The target is an SIS domain-containing protein from Alphaproteobacteria.

Target sequence: MTGDLMRSNSVAEMQATVENYFAELARLPDQTVVTGRDGAEMTMAELFPIMCERFARHRDGAGKLMFVGNGASASIASHMALDFSKNGKVPALAFNDAAALTALSNDEGYDQVFAKQIEYFAAEGDLLVAISSSGNSENIIKAVLAARAKNCDVLTLSGLGAKNQLRQMGDYNMFVPSGEYGFVEVVHGGLIHALLDIFMGWSAQSGLWNKSDVKPLQERGVA

Starting minibinder sequence: MNKTVAEVSAKFLLDRATNPDDIKELRDALDELDKIPADPKYAGEFEPIYRRIIAVYQARTARR

Backbone model:
Amino acid sequence: MTGDLMRSNSVAEMQATVENYFAELARLPDQTVVTGRDGAEMTMAELFPIMCERFARHRDGAGKLMFVGNGASASIASHMALDFSKNGKVPALAFNDAAALTALSNDEGYDQVFAKQIEYFAAEGDLLVAISSSGNSENIIKAVLAARAKNCDVLTLSGLGAKNQLRQMGDYNMFVPSGEYGFVEVVHGGLIHALLDIFMGWSAQSGLWNKSDVKPLQERGVA
Amino acid sequence: MNKTVAEVSAKFLLDRATNPDDIKELRDALDELDKIPADPKYAGEFEPIYRRIIAVYQARTARR
Repeated sequence: MTGDLMRSNSVAEMQATVENYFAELARLPDQTVVTGRDGAEMTMAELFPIMCERFARHRDGAGKLMFVGNGASASIASHMALDFSKNGKVPALAFNDAAALTALSNDEGYDQVFAKQIEYFAAEGDLLVAISSSGNSENIIKAVLAARAKNCDVLTLSGLGAKNQLRQMGDYNMFVPSGEYGFVEVVHGGLIHALLDIFMGWSAQSGLWNKSDVKPLQERGVA
Repeated sequence: MNKTVAEVSAKFLLDRATNPDDIKELRDALDELDKIPADPKYAGEFEPIYRRIIAVYQARTARR
């Protein structure tokens, strides 16, 4: 499809375009490639229990999550730090305070804006969740190095190019195989939200909140 | 962690290094890593090398 919507000939063509967009988006979570501590591929069904056990340890004991990302990934970081803390009772931070970003960018360079805050706030055993659509953003890669210097574990989320640097740097890595920033960004948010929701007890039979008139989707096997 | 994490970290730092001592340390670390098989049973062999790589990062940051 071209970028000129004023040349669309019919509502049916636009309906098909919209349907195709969301069909492609919906396939990406299943296509996400996970790698683990030994560098081998693993399934989300193997990753999610590992992450949930860690979240429980932080909720019930010591340690915290730290989220970093640029742009849309900064929005994901801030929102999910709140949701993990508020809903999951898992201590979590993001490093998006505007005063911190401007001061650190001015004094240390933009490549250091997350790494310096990790230096200040990270403790041994914390988990860094590093989010980069390209997987090559220097301030995110330096955040990973700073977390490693503090003896933190690392979960990475990346996309676009299969050989990106960030994908190779975590204890666990989730790679969304799409060249579209919009798809990668939405799926990254969905993956992190799914980690929290499933940790909190979401299931296809019950959902999590069930506060809407809309019934939970329980028909995956009939499609 | 795995051997690849150490290798990628060292290469990232080496590509941006200007201090001769850092360059030597990172090259030495990569040479040592190259001698260790990727097989997980050798994980204890590359962890000390990875700590040396991260120490270069810390030293560079402290000098700034």

All structures here, and the effect of every sequence change on binding, come from prediction rather than measurement.

## Round 1

The reference, meaning the best design so far, is initially the starting binder. Its arginine 16, which lies against target Glu138 and forms a salt bridge with it, changes to lysine. The variant is predicted to bind worse. Lysine keeps the salt bridge but loses the packing, suggesting that arginine's broad, flat tip contributes more than charge.

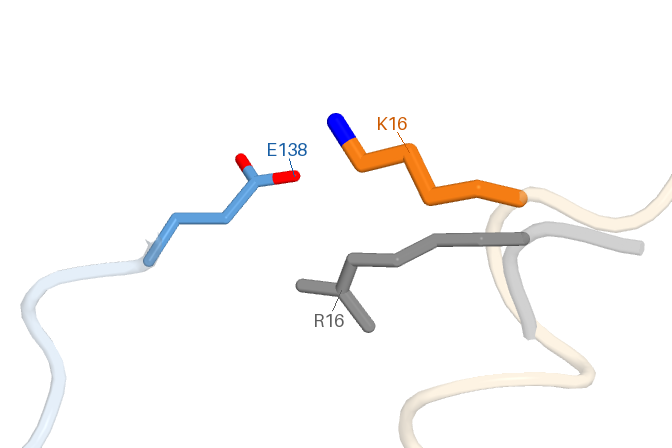
Arginine 16 to lysine beside Glu138, with the old side chain gray, the new one orange and the target blue. The close-ups each come from a single predicted structure, whose polar contacts are dashed; some don't hold up in repeat predictions, and the text doesn't count them.

## Round 2

The substitution is tyrosine 50 to phenylalanine, in the binder's third helix, where tyrosine rests on target Arg148 and hydrogen-bonds to it. Predicted binding weakens sharply, and the reference stays. The variant has no reliable placement on the target. Only a hydroxyl is removed, so a polar partner for Arg148 probably matters.

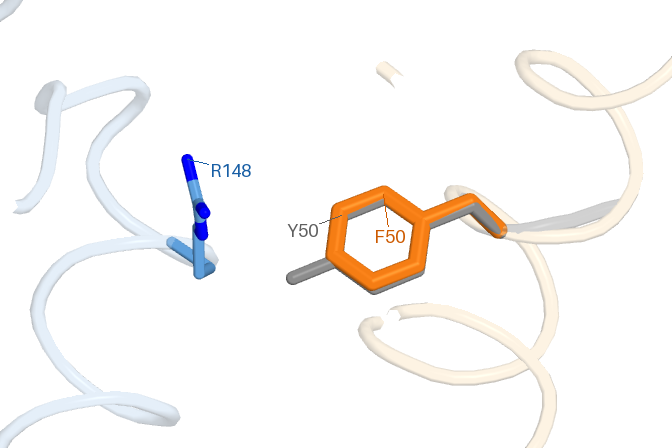
Tyrosine 50 to phenylalanine near Arg148, overlaid on the reference pose.

## Round 3

Tyrosine 42, a binder loop residue with no consistent target contact, changes to asparagine. Predicted binding is essentially unchanged, and the substitution is not kept. Asparagine also stays clear of the target, which likely explains the indifference.

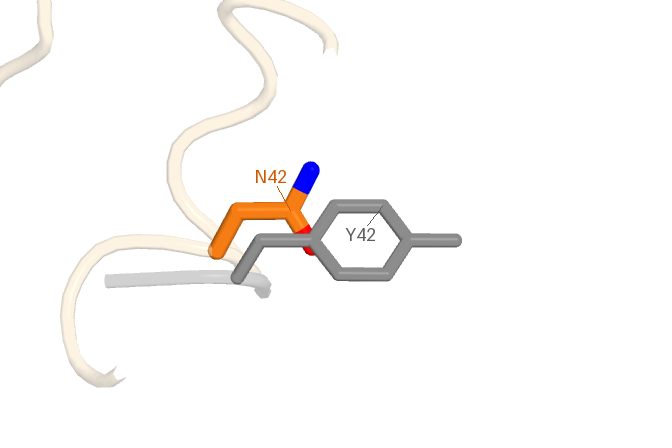
Tyrosine 42 to asparagine, with no target residue close enough to draw.

## Round 4

This round combines methionine 1 to tyrosine and phenylalanine 12 to tryptophan. Met1 grazes target Arg37 and Asp171, while Phe12, in the binder's first helix, nestles among target Glu138, Ile141, Lys142 and Leu145.

The pair is predicted to weaken binding and is dropped. Tyr1 makes a backbone hydrogen bond to Asp171 and Trp12 keeps the same neighbors, but binder Arg16 loses its packing on Glu138. The larger ring may crowd it, though either substitution could be responsible.

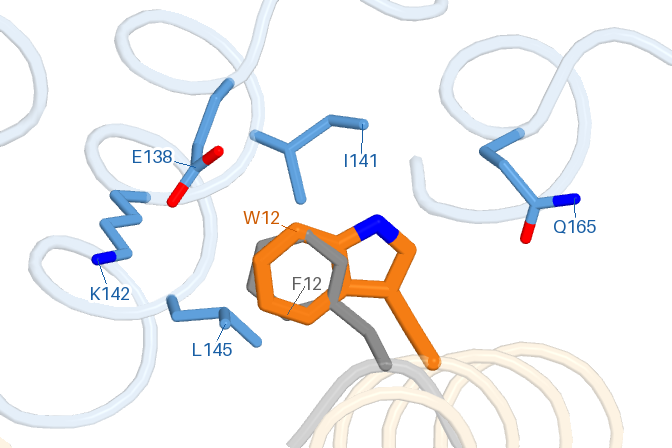
Phenylalanine 12 to tryptophan among Glu138, Ile141, Lys142 and Leu145.

## Round 5

Next is phenylalanine 12 to lysine, replacing the ring that covers target Ile141 and Leu145. This design is predicted to bind far worse and is discarded. Its position on the target is uncertain. Lysine could in principle pair with Glu138, but a charged, flexible chain is probably a poor cover for this hydrophobic patch.

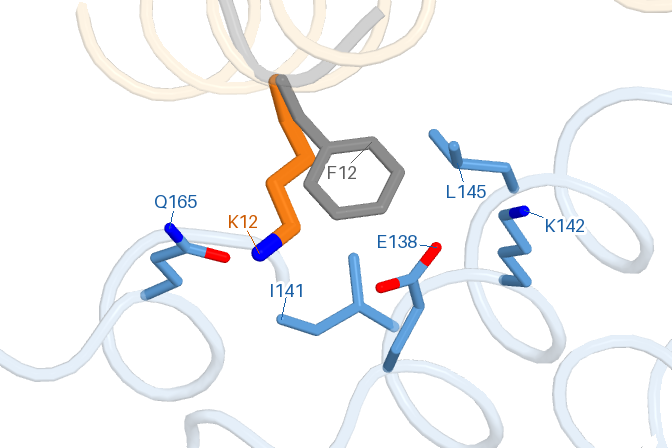
Phenylalanine 12 to lysine, overlaid on the reference pose near Glu138, Ile141, Lys142 and Leu145.

## Round 6

Valine 8 to isoleucine comes with glutamine 58 to tyrosine. In the first helix, Val8 sits against target Gln168 and Met169; in the third, Gln58 touches target Ala149. Together they are predicted to weaken binding greatly, so neither is kept. No dependable pose emerges. Both add bulk, and crowding at either site is plausible.

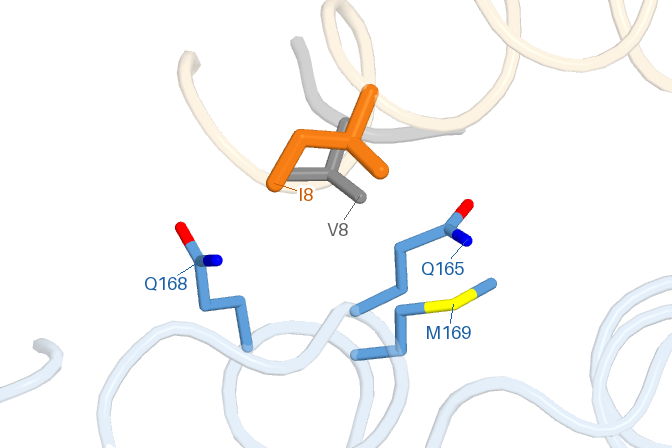
Valine 8 to isoleucine near Gln165, Gln168 and Met169.

## Round 7

The substitutions are valine 5 to glutamine and tyrosine 50 to aspartate. Val5, in the first helix, leans on target Met169, and Tyr50 is the hydrogen-bonding partner of target Arg148. The variant is predicted to bind better and becomes the reference.

Gln5 still lies against Met169 and adds hydrogen bonds to the target backbone at Met169 and Gly170. Asp50 forms a salt bridge with Arg148, which also gains a hydrogen bond from binder Ser9. Aspartate succeeding where phenylalanine fails suggests that position 50 needs a polar partner for the arginine more than it needs a ring. The gain itself cannot be divided between the substitutions.

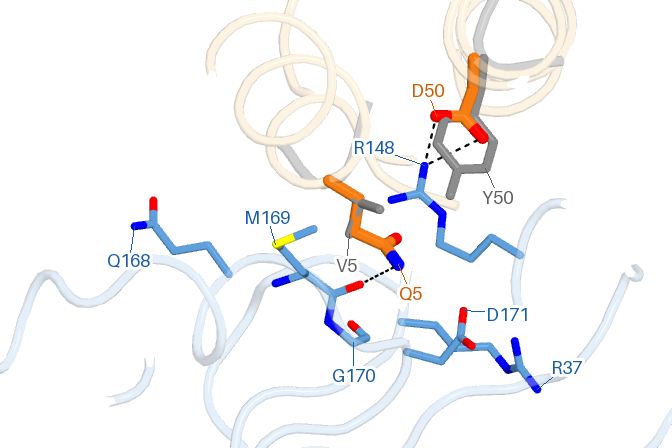
Valine 5 to glutamine and tyrosine 50 to aspartate, with Arg148, Met169, Gly170 and nearby target residues.

## Round 8

In the first helix, alanine 6 changes to glycine and leucine 13 to phenylalanine. Ala6 only brushes target Arg148, while Leu13 rests on target Leu145. Binding is predicted to be much weaker, and the reference stands. The binder cannot be placed with confidence. Glycine may loosen the helix, the ring may be too large, or both.

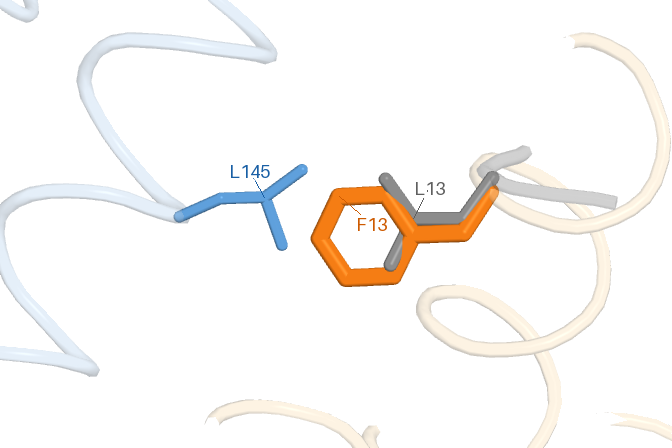
Leucine 13 to phenylalanine beside Leu145.

## Round 9

Glutamine 58, the binder residue lying against target Ala149, changes to leucine. The substitution is predicted to weaken binding and is set aside. Leucine still touches Ala149, so the contacts do not explain the loss.

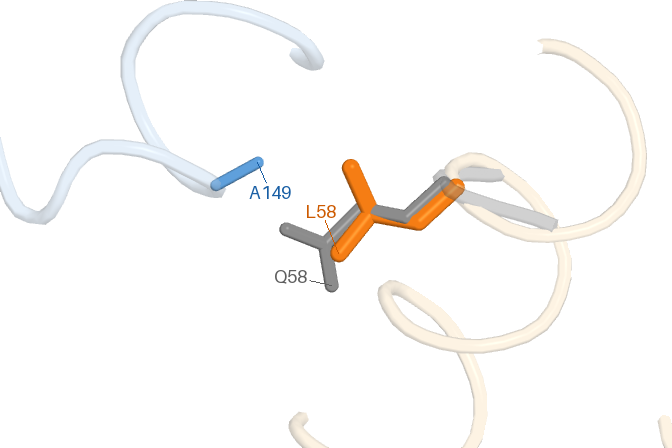
Glutamine 58 to leucine beside Ala149.

## Round 10

This round pairs leucine 13 to arginine with tyrosine 57 to lysine. Both original residues touch target Leu145, and Tyr57, in the third helix, also covers target Ala146. The design is predicted to bind much worse and is not kept. It settles into no convincing pose. Both substitutions bring positive charge to a hydrophobic surface flanked by target Lys142 and Arg148, a likely mismatch, though their effects are not separated.

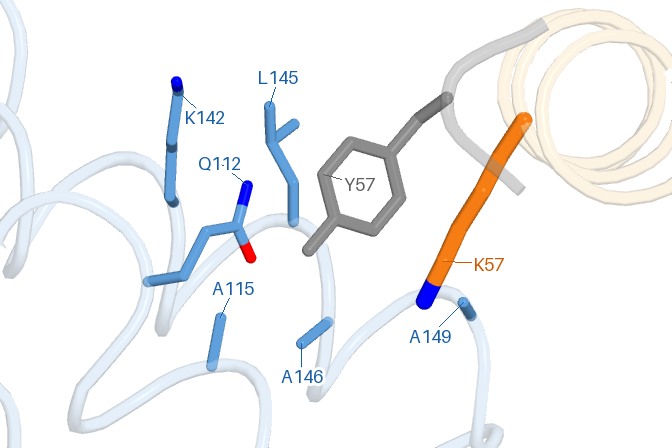
Tyrosine 57 to lysine, overlaid on the reference pose near Lys142, Leu145 and Ala146.

## Round 11

Serine 9, which hydrogen-bonds from the first helix to target Arg148, changes to methionine. Predicted binding weakens greatly, leaving the reference in place. The modelled placement is unreliable. Methionine lacks the hydroxyl and is probably too long for this space.

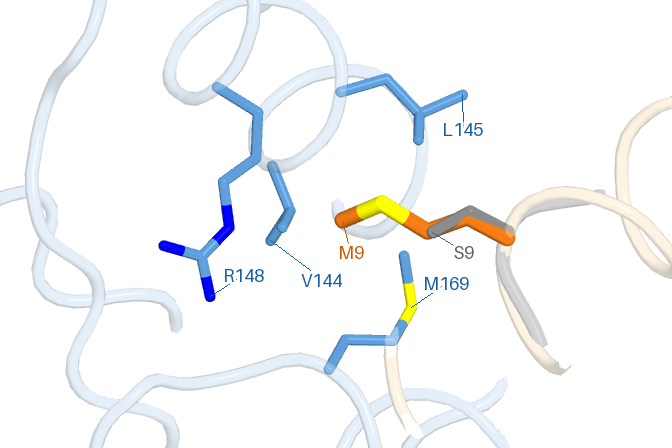
Serine 9 to methionine near Val144, Leu145, Arg148 and Met169.

## Round 12

Tyrosine 57 to glutamine replaces the binder ring lying over target Leu145 and Ala146. The variant is predicted to bind far worse and is dropped. Gln57 merely skims target Gln112, and binder Arg60 now comes near the like charge of target Lys142. Loss of hydrophobic cover is the likeliest cause.

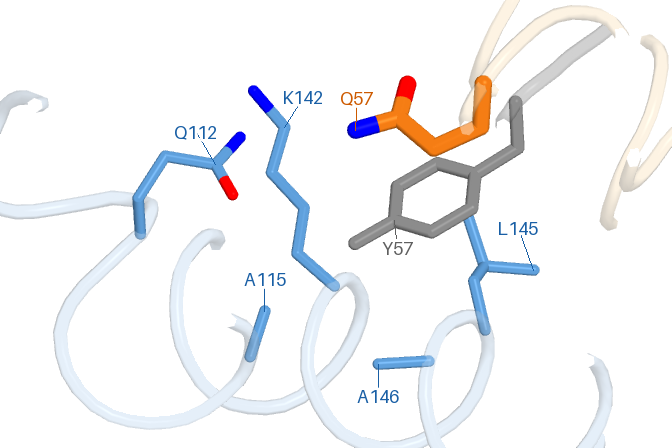
Tyrosine 57 to glutamine near Gln112, Leu145 and Ala146.

## Round 13

Tyrosine 42 to asparagine, away from the interface, is now combined with tyrosine 57 to phenylalanine, over target Leu145 and Ala146. The combination is predicted to strengthen binding, and both substitutions enter the reference.

Phe57 keeps those contacts and adds target Lys142. Binder Ile54 also reaches Leu145, and binder Thr61 meets target Lys116. Since Asn42 alone made little difference earlier and still has no lasting contact, Phe57 probably accounts for the gain. Taken with the glutamine and lysine variants, this suggests that the site favors a nonpolar ring.

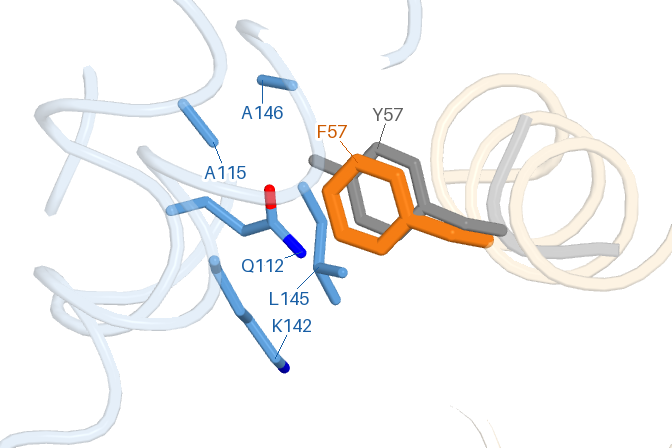
Tyrosine 57 to phenylalanine near Lys142, Leu145 and Ala146.

## Round 14

Two binder loop positions change: proline 37 to glutamate and arginine 64 to lysine. Pro37 has no regular target contact, while Arg64 lies along target Glu108 and hydrogen-bonds to its backbone. The pair is predicted to weaken binding severely and is discarded.

Glu37 stays off the target. Lys64 keeps the hydrogen bond and forms a salt bridge with target Asp111, but sits near positively charged Lys142. Farther away, binder Met1 gains contact with Arg148, while Asn2 leaves target Asp38, Gln5 loses its hydrogen bond to Met169, and Ser9 loses its own to Arg148. The binder may have shifted, through either substitution.

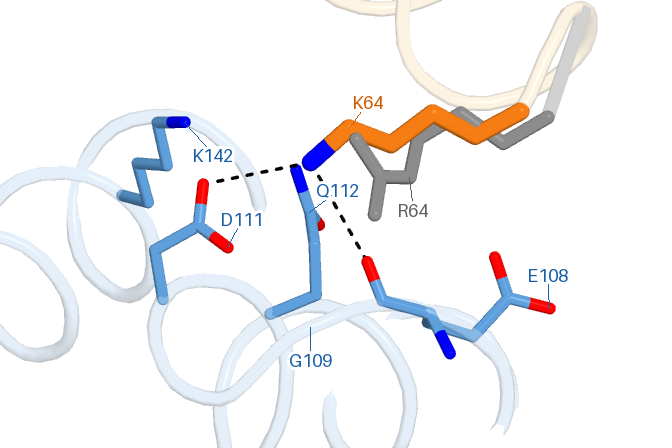
Arginine 64 to lysine near Glu108, Asp111 and Lys142.

## Round 15

Serine 9 to alanine and aspartate 50 to tyrosine alter the binder's hydrogen bond and salt bridge to target Arg148. This variant is predicted to bind worse, so the reference holds. Ala9 only grazes target Leu145, and Tyr50 rests on Arg148 without a hydrogen bond. The loss of these polar interactions probably outweighs a new backbone hydrogen bond from binder Thr61 to target Lys116.

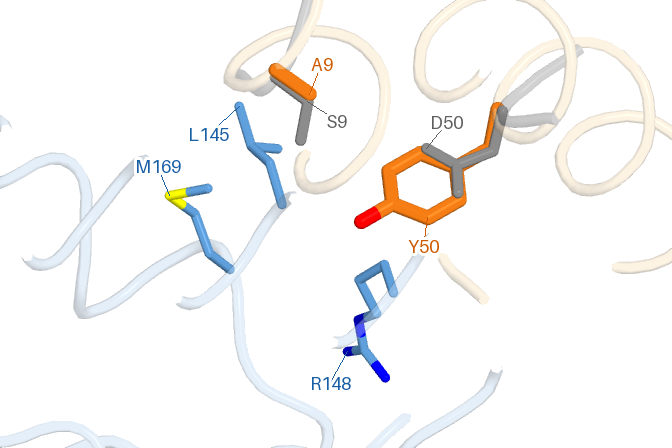
Serine 9 to alanine and aspartate 50 to tyrosine near Leu145, Arg148 and Met169.

## Round 16

Arginine 60, a third-helix residue with no persistent target contact, changes to methionine. The design is predicted to bind better and takes over as the reference. Met60 makes no lasting contact either. Binder Arg64 gains packing against target Gln112, while Thr61 loses it against Lys116. Removing positive charge in the vicinity of target Lys142 may help, but the contacts offer no clear explanation.

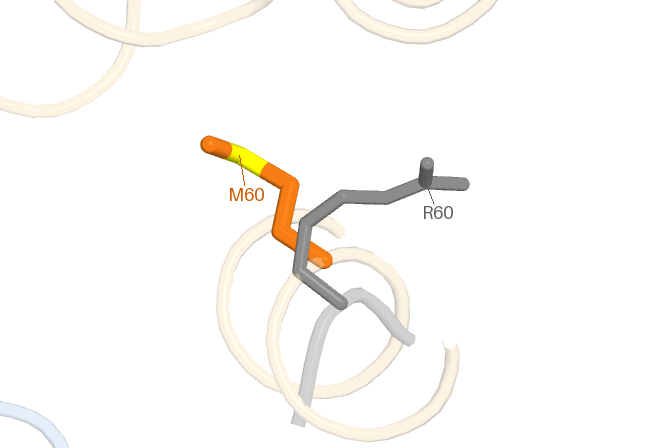
Arginine 60 to methionine, with no target residue close enough to draw.

## Round 17

Leucine 13 to phenylalanine is paired with glutamine 58 to methionine; the original residues touch target Leu145 and Ala149, respectively. Predicted binding is much weaker, and neither is retained. Phe13 still meets Leu145, but Met58 loses steady contact with the target. Both designs containing Phe13 fare badly, which casts suspicion on the ring, although it is never tested alone.

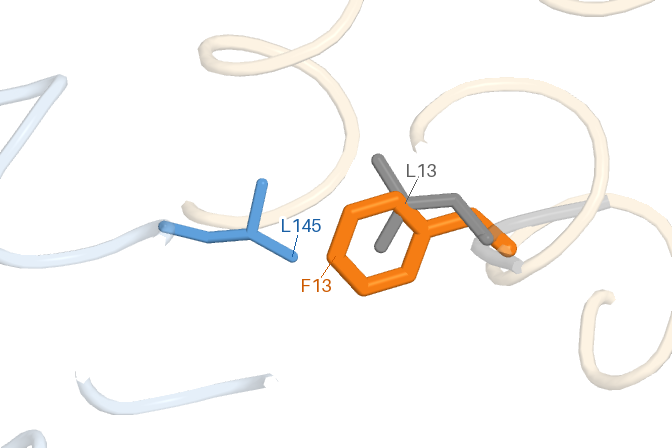
Leucine 13 to phenylalanine next to Leu145.

## Round 18

The substitutions are glutamine 5 to arginine and proline 40 to glutamate. Gln5 hydrogen-bonds to the target backbone at Met169 and Gly170, and Pro40, in a binder loop, rests on target Asp38. Together they are predicted to weaken binding, and the reference remains.

Arg5 packs against Arg148 and Met169 and forms a salt bridge with target Asp171, but gives up the backbone hydrogen bonds. It also brings positive charge beside Arg148, while Glu40 brings negative charge beside Asp38. Either repulsion could contribute.

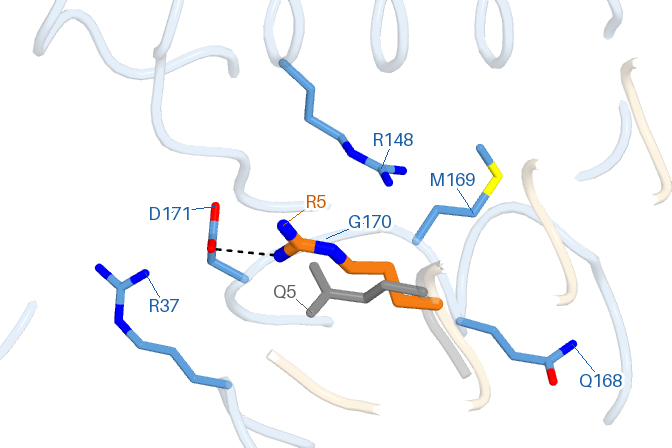
Glutamine 5 to arginine near Arg148, Met169, Gly170 and Asp171.

## What this target favors

The best design is the one from round 16. It carries valine 5 to glutamine, tyrosine 42 to asparagine, tyrosine 50 to aspartate, tyrosine 57 to phenylalanine and arginine 60 to methionine. It has a confidently modelled interface and is predicted to bind far better than the start.

Final minibinder sequence: MNKTQAEVSAKFLLDRATNPDDIKELRDALDELDKIPADPKNAGEFEPIDRRIIAVFQAMTARR

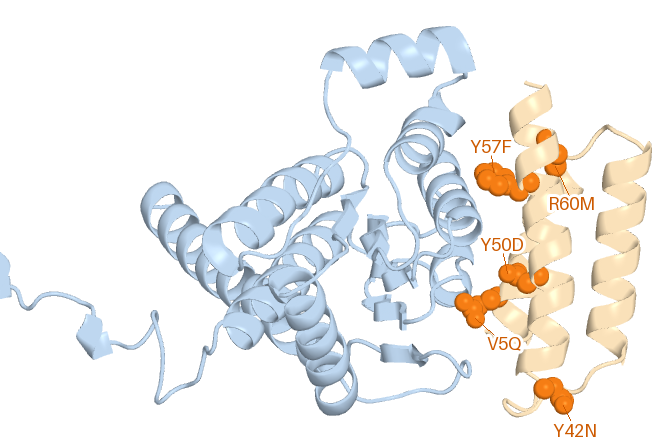
The final complex, with the target pale blue, the binder pale orange and side chains that differ from the start as orange spheres.

The predictions favor hydrophobic cover for the target helix bearing Ile141, Leu145, Ala146 and Ala149, supplied by binder Phe12, Leu13, Ile54 and Phe57. Target Arg148 is best served by polar partners, a small Ser9 and an acidic Asp50. Toward the edges, the favored binder residues are Gln5 for the backbone of target Met169 and Gly170, a compact Val8 against Met169, Arg16 for Glu138, and Gln58 beside Ala149. Methionine is preferred to arginine at binder position 60, for uncertain reasons.

The predictions disfavor charged or strongly polar side chains at binder positions 12 and 57, a long one at 9, and a purely nonpolar ring at 50. On the less certain evidence of paired substitutions, they also argue against extra bulk at 8, 12 and 13, and against placing like charges beside target Arg148 or Asp38.